# Designing a nanobody against a phage protein

Target, a phage protein (possibly one domain of it): MTRLPHSLEPKIIHKPRPTQDNPDARDACYIAAWREYDERGKCHFRSVVCSINKHGKLAAYTRTKKALLAAHKDCLDILVYMGRLNSIDLK

Starting nanobody, numbered sequentially along its chain: EVQLVESGGGLVQAGGSLRLSCAASGSISSIYATGWYRQAPGKQRVVVASITSGGITRYSNSVKGRFTISRDNAKNTVYLQMNSLKPEDTAVYYCWLLDGLWHFYWGQGTQVTVSS

Predicted complex (target, then binder):
């Protein structure tokens, strides 16, 4: 089965989080999203979302970055070799 | 969907040569880079060579000067010419392809065995 890579950098999104005092409030989150293909070639969309407001920017980034790296484990060495990923990011 | 099929492996004496081929088929949108890695039993795989869409080649230190990667765009085929083979070159060799959308493909591998 061929594993397909996605972007290796988490993105910031803003999700609605209305409160009584601010119905337009939004929650800043990091998101990691990728596609996986099963043995029959069917595509499955996967994601991990982590709130910046709840956990802090570094923790949210780290959790979502780790998910992207784990999802692309089969090509991380080649991405480092090609200069598309810094080997220090594998820590 | 892209399929890669390696061929050209076999048994060869140390100091000998082999030429590996990797035929690519299917829906190839664009190619960023293609290349070869190898894996010996019980060891982690090692990238040995790559060639970019612009023709820039790169080699691992262990094969530099002995191996040459080339590409035939008309046939969608990449080659690895392996000269001055050593027993430590014994491994299963896989070709790989990274397209412009970050899709990564590899084949089933071809066995290369270098006897002393």
């Amino acid at each position: 089965m061929t594993r397909l890579p996605h972007s290796l950098e988490p993105k910031i999104i803003h999700k609605p989080r209305p409160t009584q005092d601010n119905p337009d409030a939004r929650d800043a989150c990091y998101i990691a999203a990728w596609r996986e293909y099963d043995e029959r070639g069917k595509c499955h969309f996967r994601s991990v979302v982590c709130s910046i407001n709840k956990h802090g920017k570094l923790a949210a980034y780290t959790r979502t970055k780790k998910a992207l790296l784990a999802a692309h484990k089969d090509c991380l060495d080649i991405l480092v070799y090609m200069g598309r990923l810094n080997s220090i990011d594998l820590k | 969907e892209v399929q890669l099929v390696e061929s050209g492996g076999g048994l060869v004496q140390a100091g000998g040569s082999l030429r590996l081929s990797c035929a690519a088929s299917g829906s190839i949108s664009s190619i960023y880079a293609t290349g070869w890695y190898r894996q010996a039993p019980g060891k982690q795989r090692v990238v040995v060579a790559s060639i970019t869409s612009g023709g820039i080649t790169r080699y691992s230190n262990s094969v530099k000067g002995r191996f040459t990667i080339s590409r035939d765009n008309a046939k969608n085929t990449v080659y690895l010419q392996m000269n001055s083979l050593k027993p430590e070159d014994t491994a299963v060799y896989y070709c790989w392809l990274l397209d412009g959308l970050w899709h990564f493909y590899w084949g089933q591998g071809t066995q290369v065995t270098v006897s002393s």

All structures and mutation effects here are inferred from computer predictions rather than measured.

## The CDR3 loop

Problem: Binder Gly100 has no consistent contact with the target. Rank G100D against the starting design: which is predicted to bind more strongly?

Solution: The variant appears stronger in the prediction and becomes the current lead. Asp100 rests against target Leu4. Binder His103 gains packing and a backbone hydrogen bond at target Arg35, while binder Trp102 leaves target Ser7. Replacing a flexible glycine may steady the loop.

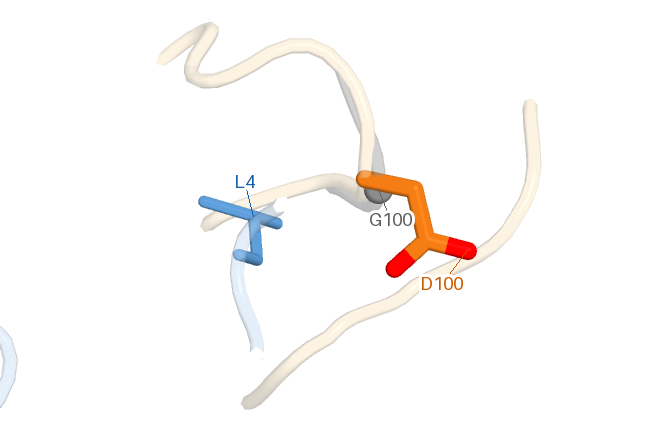
G100D beside target Leu4, with the old binder laid onto the new pose (old side chain gray, new one orange, target residues blue). These views use one predicted model apiece and draw its polar contacts as dashes; the discussion ignores those that don't recur across predictions.

Problem: Binder His103 hydrogen-bonds to the backbone of target Arg35 and lies against Arg35 and Tyr37. Is H103G expected to damage the interface?

Solution: Yes, predicted binding suffers, so the current lead stays. Gly103 makes no lasting contact, and binder Phe104 loses target Asp74. Without a side chain, this position probably cannot reach the target's strands.

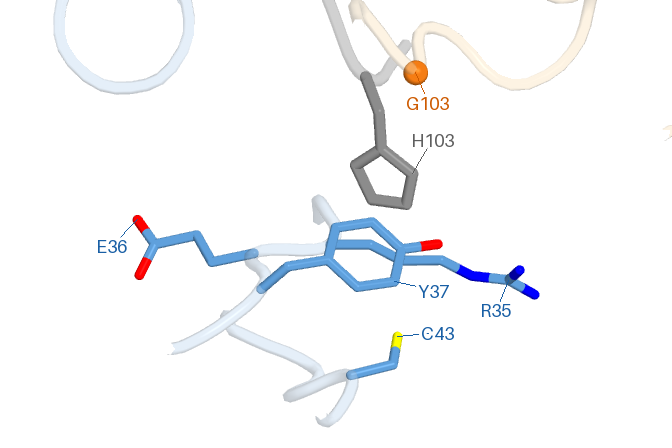
H103G with target Arg35, Glu36, Tyr37 and Cys43.

## The loops around the target helix

Problem: Binder Ala33 touches target Met82, Ser50 hydrogen-bonds to target Tyr81, and His103 meets target Arg35 and Tyr37. Is A33I/S50A/H103F neutral for predicted binding?

Solution: No, it is predicted to be detrimental and is dropped. The complex is too uncertain to read new contacts from. Two hydrogen-bonding side chains disappear and position 33 grows bulkier, and any of these changes could contribute.

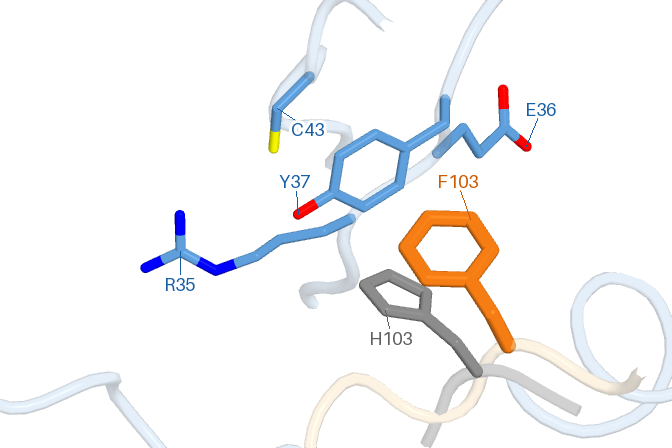
H103F with target Arg35, Glu36, Tyr37 and Cys43.

Problem: Binder Tyr32 lies against target Leu4, Met82 and Arg84, Ser50 bonds to target Tyr81, and Leu101 grazes target Leu4 and Arg35. Report the expected binding outcome of Y32G/S50R/L101Y.

Solution: Binding is expected to be severely impaired relative to the current lead, and no reliable arrangement emerges. Removing the ring at 32 or crowding target Tyr81 with a long arginine could each be costly.

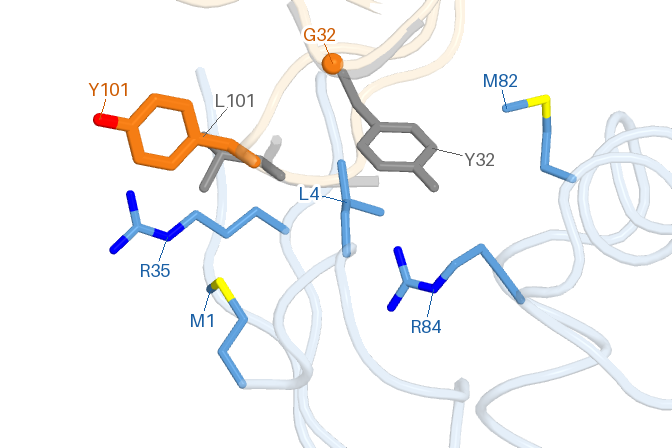
Y32G and L101Y laid onto the earlier pose, with target Leu4, Arg35, Met82 and Arg84.

Problem: Binder Phe104 covers target Asp74, Cys75 and Ile78. Rank F104L against the current lead: which is predicted to bind more strongly?

Solution: The current lead is modelled as stronger. Leu104 keeps target Cys75 and Ile78 and trades Asp74 for Leu4, but the binder shifts. Its Trp106 gains target Cys75, while Trp102 loses target His72 and His103 loses target Arg35. In this background, the smaller side chain seems to unsettle its neighbors.

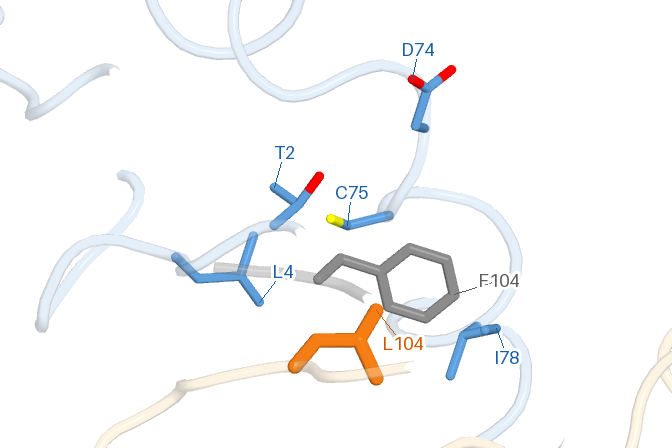
F104L with target Leu4, Asp74, Cys75 and Ile78.

Problem: Binder Leu98 and Tyr105 only brush target Leu79 and Tyr37, respectively. Can you tell whether L98Y/Y105Q damages the interface?

Solution: Yes, computed binding suffers, and the pair is discarded. The binder cannot be placed with confidence. Tyrosine may be too large at 98, though its effect cannot be separated from the loss of the ring at 105.

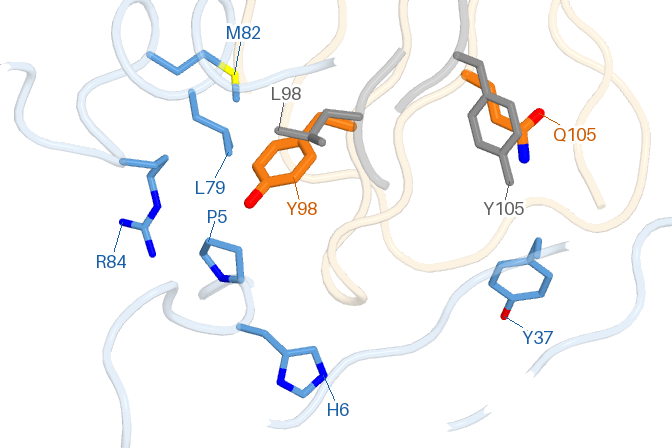
L98Y/Y105Q with target Tyr37, Leu79, Met82 and Arg84.

Problem: Binder Ser53, in CDR2, has no regular partner on the target. Is S53D neutral as far as predicted binding goes?

Solution: Yes, it is predicted to be about neutral, and the current lead is retained. Asp53 finds no partner either, which probably explains why the added charge matters little.

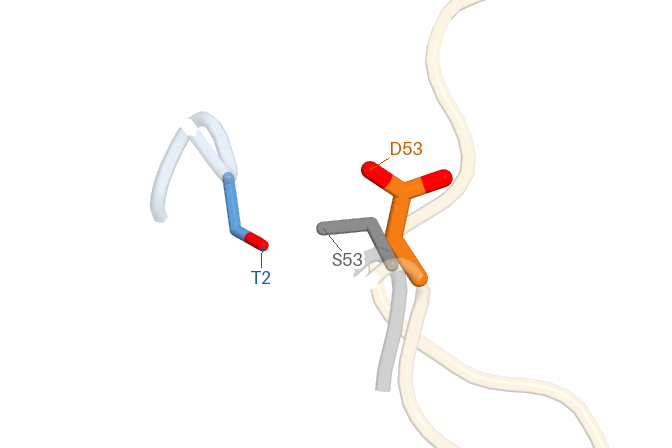
S53D with target Thr2.

Problem: Binder Tyr32 contacts target Leu4, Met82 and Arg84, Ala33 touches target Met82, and Asp100 touches target Leu4. Report the expected binding outcome of Y32S/A33G/D100F.

Solution: Predicted binding falls far below that of the current lead, with no trustworthy pose. Shrinking two adjacent CDR1 residues may uncover target Met82 and loosen the loop, and phenylalanine at 100 may add strain.

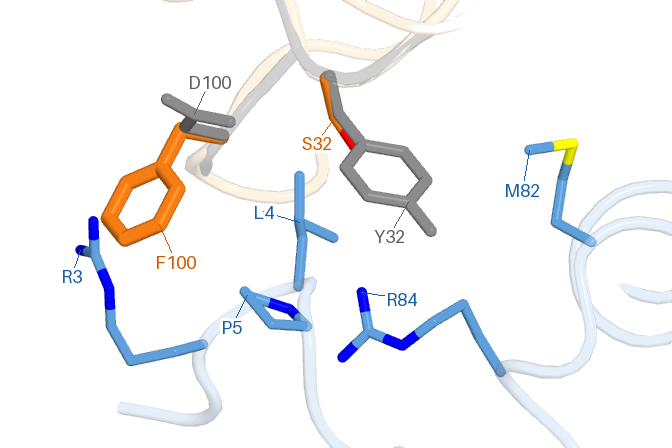
Y32S and D100F laid onto the earlier pose, with target Leu4, Pro5, Met82 and Arg84.

## CDR3 and its neighbors near the target strands

Problem: Binder Arg58 hydrogen-bonds to target Tyr81, Asp99 skims target Leu4, and Trp102 sits among target Leu8, His72, Leu79 and Arg84. Which is predicted to bind more strongly, R58W/D99I/W102D or the current lead?

Solution: The current lead is predicted to be far stronger. The variant's contacts are unresolved. A small, charged aspartate seems ill suited to the tryptophan's partly hydrophobic site, although the other mutations may also hurt.

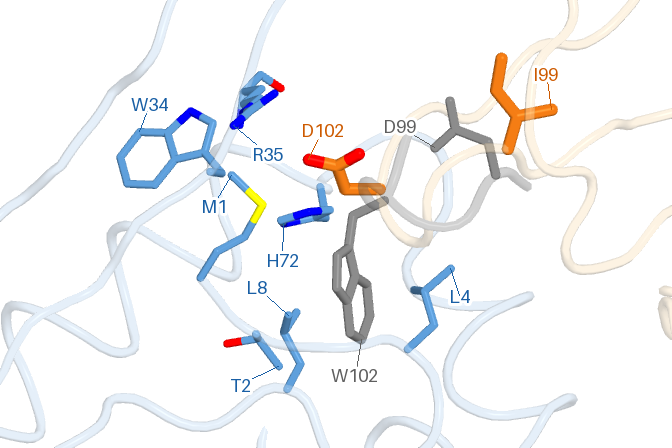
W102D and D99I laid onto the earlier pose, with target Leu4, Leu8, Arg35 and His72.

Problem: Binder Tyr59 lightly touches target Tyr81, as Leu98 does target Leu79 and Leu101 does target Leu4 and Arg35. Would Y59D/L98I/L101Y damage the interface?

Solution: No, modelled binding holds, though the current lead stays. Ile98 meets target Ile78, and Tyr101 lies against target Arg35 and hydrogen-bonds to it. The contacts do not explain why these additions bring no net gain.

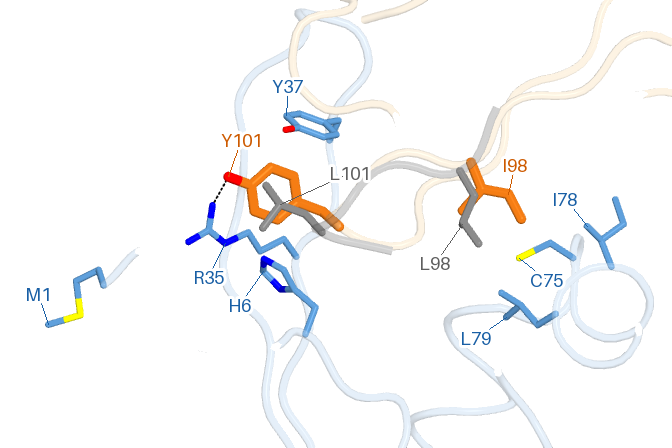
L101Y and L98I with target Arg35, Tyr37, Ile78 and Leu79.

Problem: Binder Asp100 rests on target Leu4, and His103 engages target Arg35 and Tyr37. Is D100P/H103F a neutral change?

Solution: No, it is computed to be detrimental and is set aside. No dependable geometry results. Proline may bend the loop unfavorably, and phenylalanine cannot supply histidine's hydrogen bond.

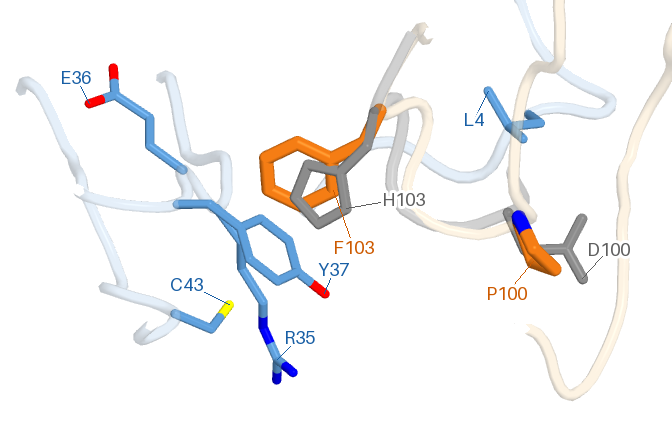
D100P/H103F laid onto the earlier pose, with target Leu4, Arg35 and Tyr37.

Problem: Binder His103 packs against target Arg35 and Tyr37 and bonds to the Arg35 backbone. Report the expected binding outcome of H103F alone.

Solution: Binding is expected to be impaired relative to the current lead, and the pose is again uncertain. A ring alone seems insufficient here, perhaps because histidine's polarity or smaller size matters. This mutation may account for part of the loss in both earlier combinations containing it.

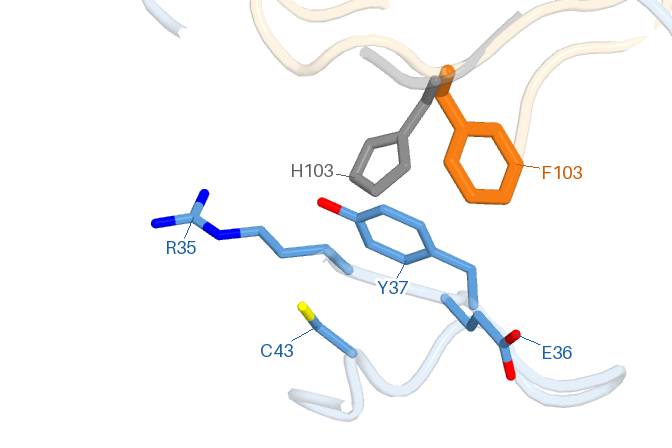
H103F beside target Arg35, Glu36, Tyr37 and Cys43.

Problem: Binder Ala33 touches target Met82, Ser53 has no stable contact, and Leu101 grazes target Leu4 and Arg35. Rank A33P/S53D/L101I against the current lead for predicted binding.

Solution: The variant is predicted to be stronger and becomes the current lead. Ile101 fits against target Arg35, Glu36, Tyr37 and Cys43, Pro33 keeps target Met82, and Asp53 remains free. Binder Leu98 gains target Cys75, and Asp99 hydrogen-bonds to target Tyr37. Meanwhile, binder Tyr32 leaves target Met82 and Arg84, and His103 loses its hydrogen bond, which therefore looks dispensable here. Isoleucine's branching may suit the strands, and proline may stiffen CDR1, but neither is tested alone.

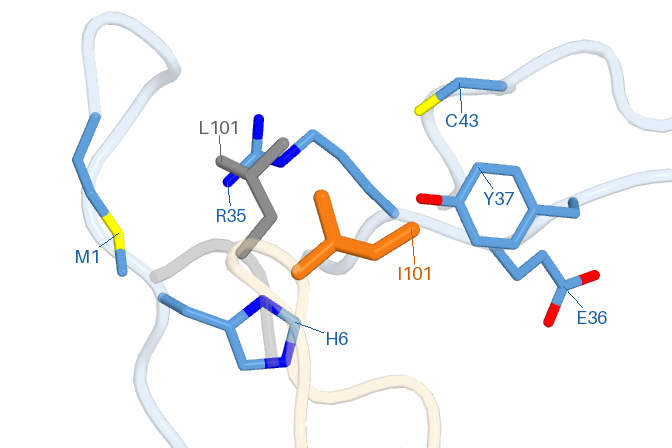
L101I with target Arg35, Glu36, Tyr37 and Cys43.

Problem: Binder Pro33 touches target Met82, Asp100 now touches target Met1, and Ile101 spans target Arg35, Glu36, Tyr37 and Cys43. Does P33A/D100S/I101L damage the interface?

Solution: Yes, predicted binding suffers greatly, and the design is dropped. Ala33 keeps target Met82, which binder Tyr32 regains, but Leu101 retains only target Arg35 and Ser100 just brushes target Pro5. Binder Leu98 and Asp99 lose their new contacts. The design largely undoes the previous gain, and removing Asp100 may deepen the loss.

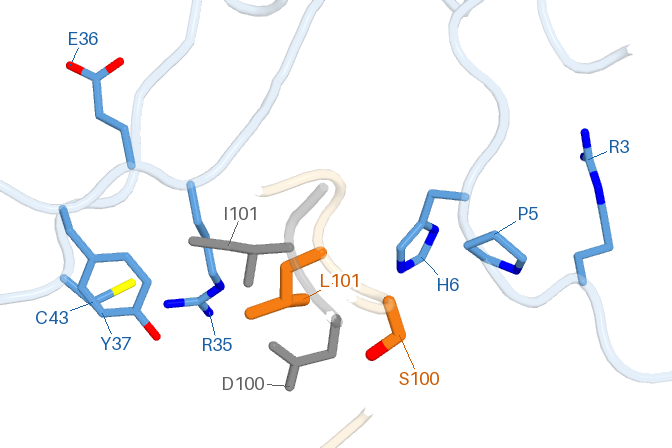
I101L and D100S with target Pro5, Arg35, Glu36, Tyr37 and Cys43.

## The helix face and its flanks

Problem: Binder Ser50 hydrogen-bonds to target Tyr81, and Trp102 nestles among target His6, Leu8, His72, Leu79 and Arg84. Is S50A/W102F neutral for predicted binding?

Solution: No, it is predicted to be detrimental, so the current lead stays. Phe102 keeps the same partners, and Ala50 touches target Tyr81 and Met82 without the hydrogen bond. Binder Ser60 gains a backbone bond to target Tyr81, while Ile101 loses target Glu36. The missing hydroxyl or the smaller ring could be responsible.

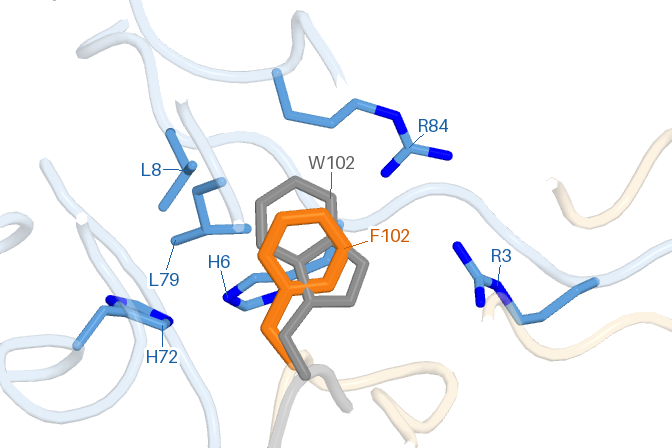
W102F with target His6, Leu8, His72, Leu79 and Arg84.

Problem: Binder Leu98 contacts target Cys75, Phe104 covers target Asp74, Cys75 and Ile78, and Tyr105 skims target Tyr37. Report the expected binding outcome of L98V/F104Q/Y105H.

Solution: Binding is expected to be much weaker than for the current lead, and no convincing complex forms. Polar glutamine and a shorter valine plausibly leave the nonpolar patch at target Cys75 and Ile78 poorly covered.

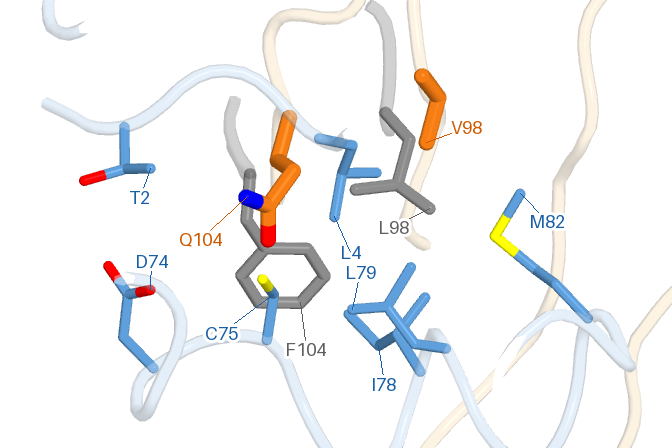
F104Q and L98V with target Asp74, Cys75, Ile78 and Leu79.

Problem: Binder Ile31 touches target Met1, Arg58 packs against and hydrogen-bonds to target Tyr81, and Asp99 bonds to target Tyr37. Which is predicted to bind more strongly, I31L/R58L/D99V or the current lead?

Solution: The prediction favors the current lead by a wide margin and leaves the variant's placement unclear. Nonpolar side chains at 58 and 99 cannot reproduce the side-chain hydrogen bonds, a likely source of the loss.

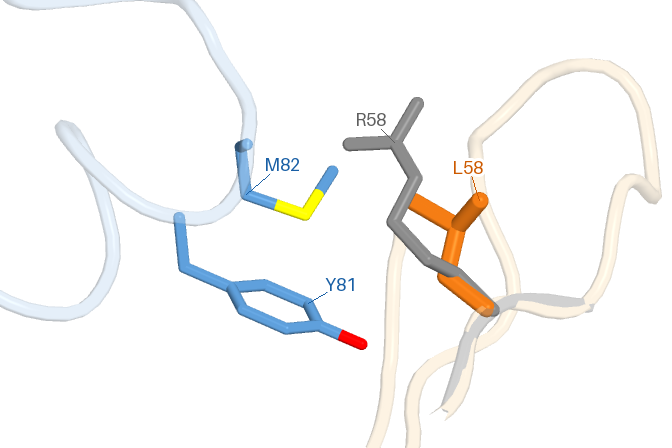
R58L laid onto the earlier pose, with target Tyr81 and Met82.

Problem: Binder Tyr59 grazes target Tyr81, and Phe104 lies on target Asp74, Cys75 and Ile78. Can you tell whether Y59D/F104L damages the interface?

Solution: No, it is predicted to benefit binding and becomes the current lead. Asp59 still only grazes target Tyr81, Leu104 keeps target Cys75 and Ile78, and binder Trp102 regains target Ser7. F104L alone was unfavorable earlier, so Asp59 or the intervening mutations may help accommodate leucine. The contacts do not settle which.

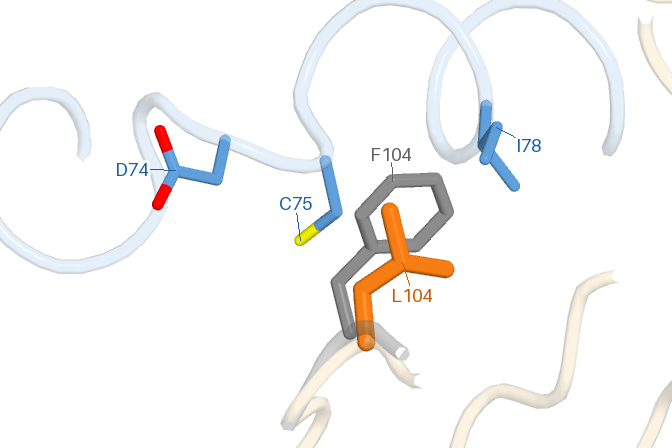
F104L with target Asp74, Cys75 and Ile78.

Problem: Binder Ile101 lies against target Arg35, Glu36 and Tyr37, and its backbone bonds to target His6. Binder His103 touches target Tyr37. Is I101S/H103R a neutral change?

Solution: No, it is predicted to be strongly detrimental and is discarded. Arg103 still meets target Tyr37, but Ser101 scarcely reaches that residue, and binder Asp99 loses its bond to it. Lost packing at 101 is a plausible cause, though arginine may contribute.

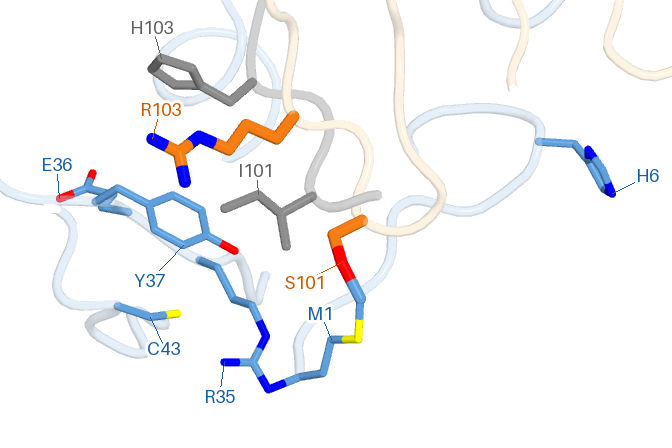
I101S/H103R with target His6, Arg35, Glu36 and Tyr37.

## The whole interface

The best design carries A33P/S53D/Y59D/G100D/L101I/F104L. It is predicted to bind far better than the starting nanobody, with moderate confidence in its modelled interface.

Final sequence: EVQLVESGGGLVQAGGSLRLSCAASGSISSIYPTGWYRQAPGKQRVVVASITDGGITRDSNSVKGRFTISRDNAKNTVYLQMNSLKPEDTAVYYCWLLDDIWHLYWGQGTQVTVSS

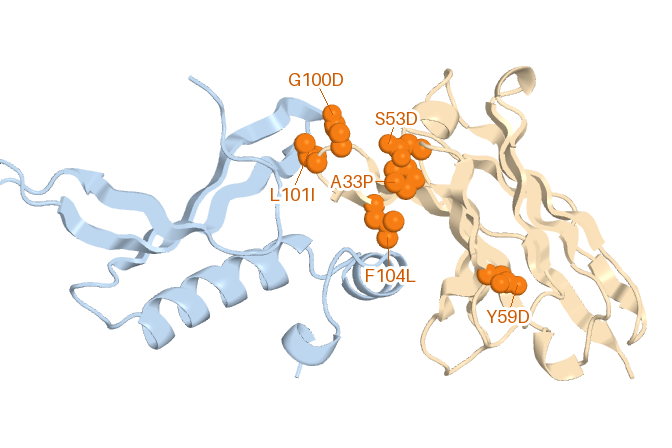
The final complex, with the target pale blue, the binder pale orange and side chains that differ from the start as orange spheres.

Along the target helix, the predictions favor nonpolar cover with polar edges. Binder Pro33, Val47, Trp96, Leu98 and Leu104 cover target Cys75, Ile78, Tyr81 and Met82. Binder Ser50 and the hydrogen-bonding Arg58 meet target Tyr81, while binder Arg45, never varied, forms a salt bridge with target Asp77.

In the middle of CDR3, they favor a large aromatic at 102, reaching target Leu8, His72, Leu79 and Arg84. Facing the target strands, the preferred set is a hydrogen-bonding aspartate at 99, a branched, hydrophobic isoleucine at 101 and histidine at 103, with aspartate rather than glycine at 100.

The predictions disfavor glycine or phenylalanine at binder position 103. On the less direct evidence of combined mutations, they also disfavor small or polar replacements at 101 and 102, glutamine at 104, nonpolar residues at 58 and 99, and trimming 32 and 33. Position 104 appears to need a hydrophobic side chain, with the choice between leucine and phenylalanine depending on the rest of the binder.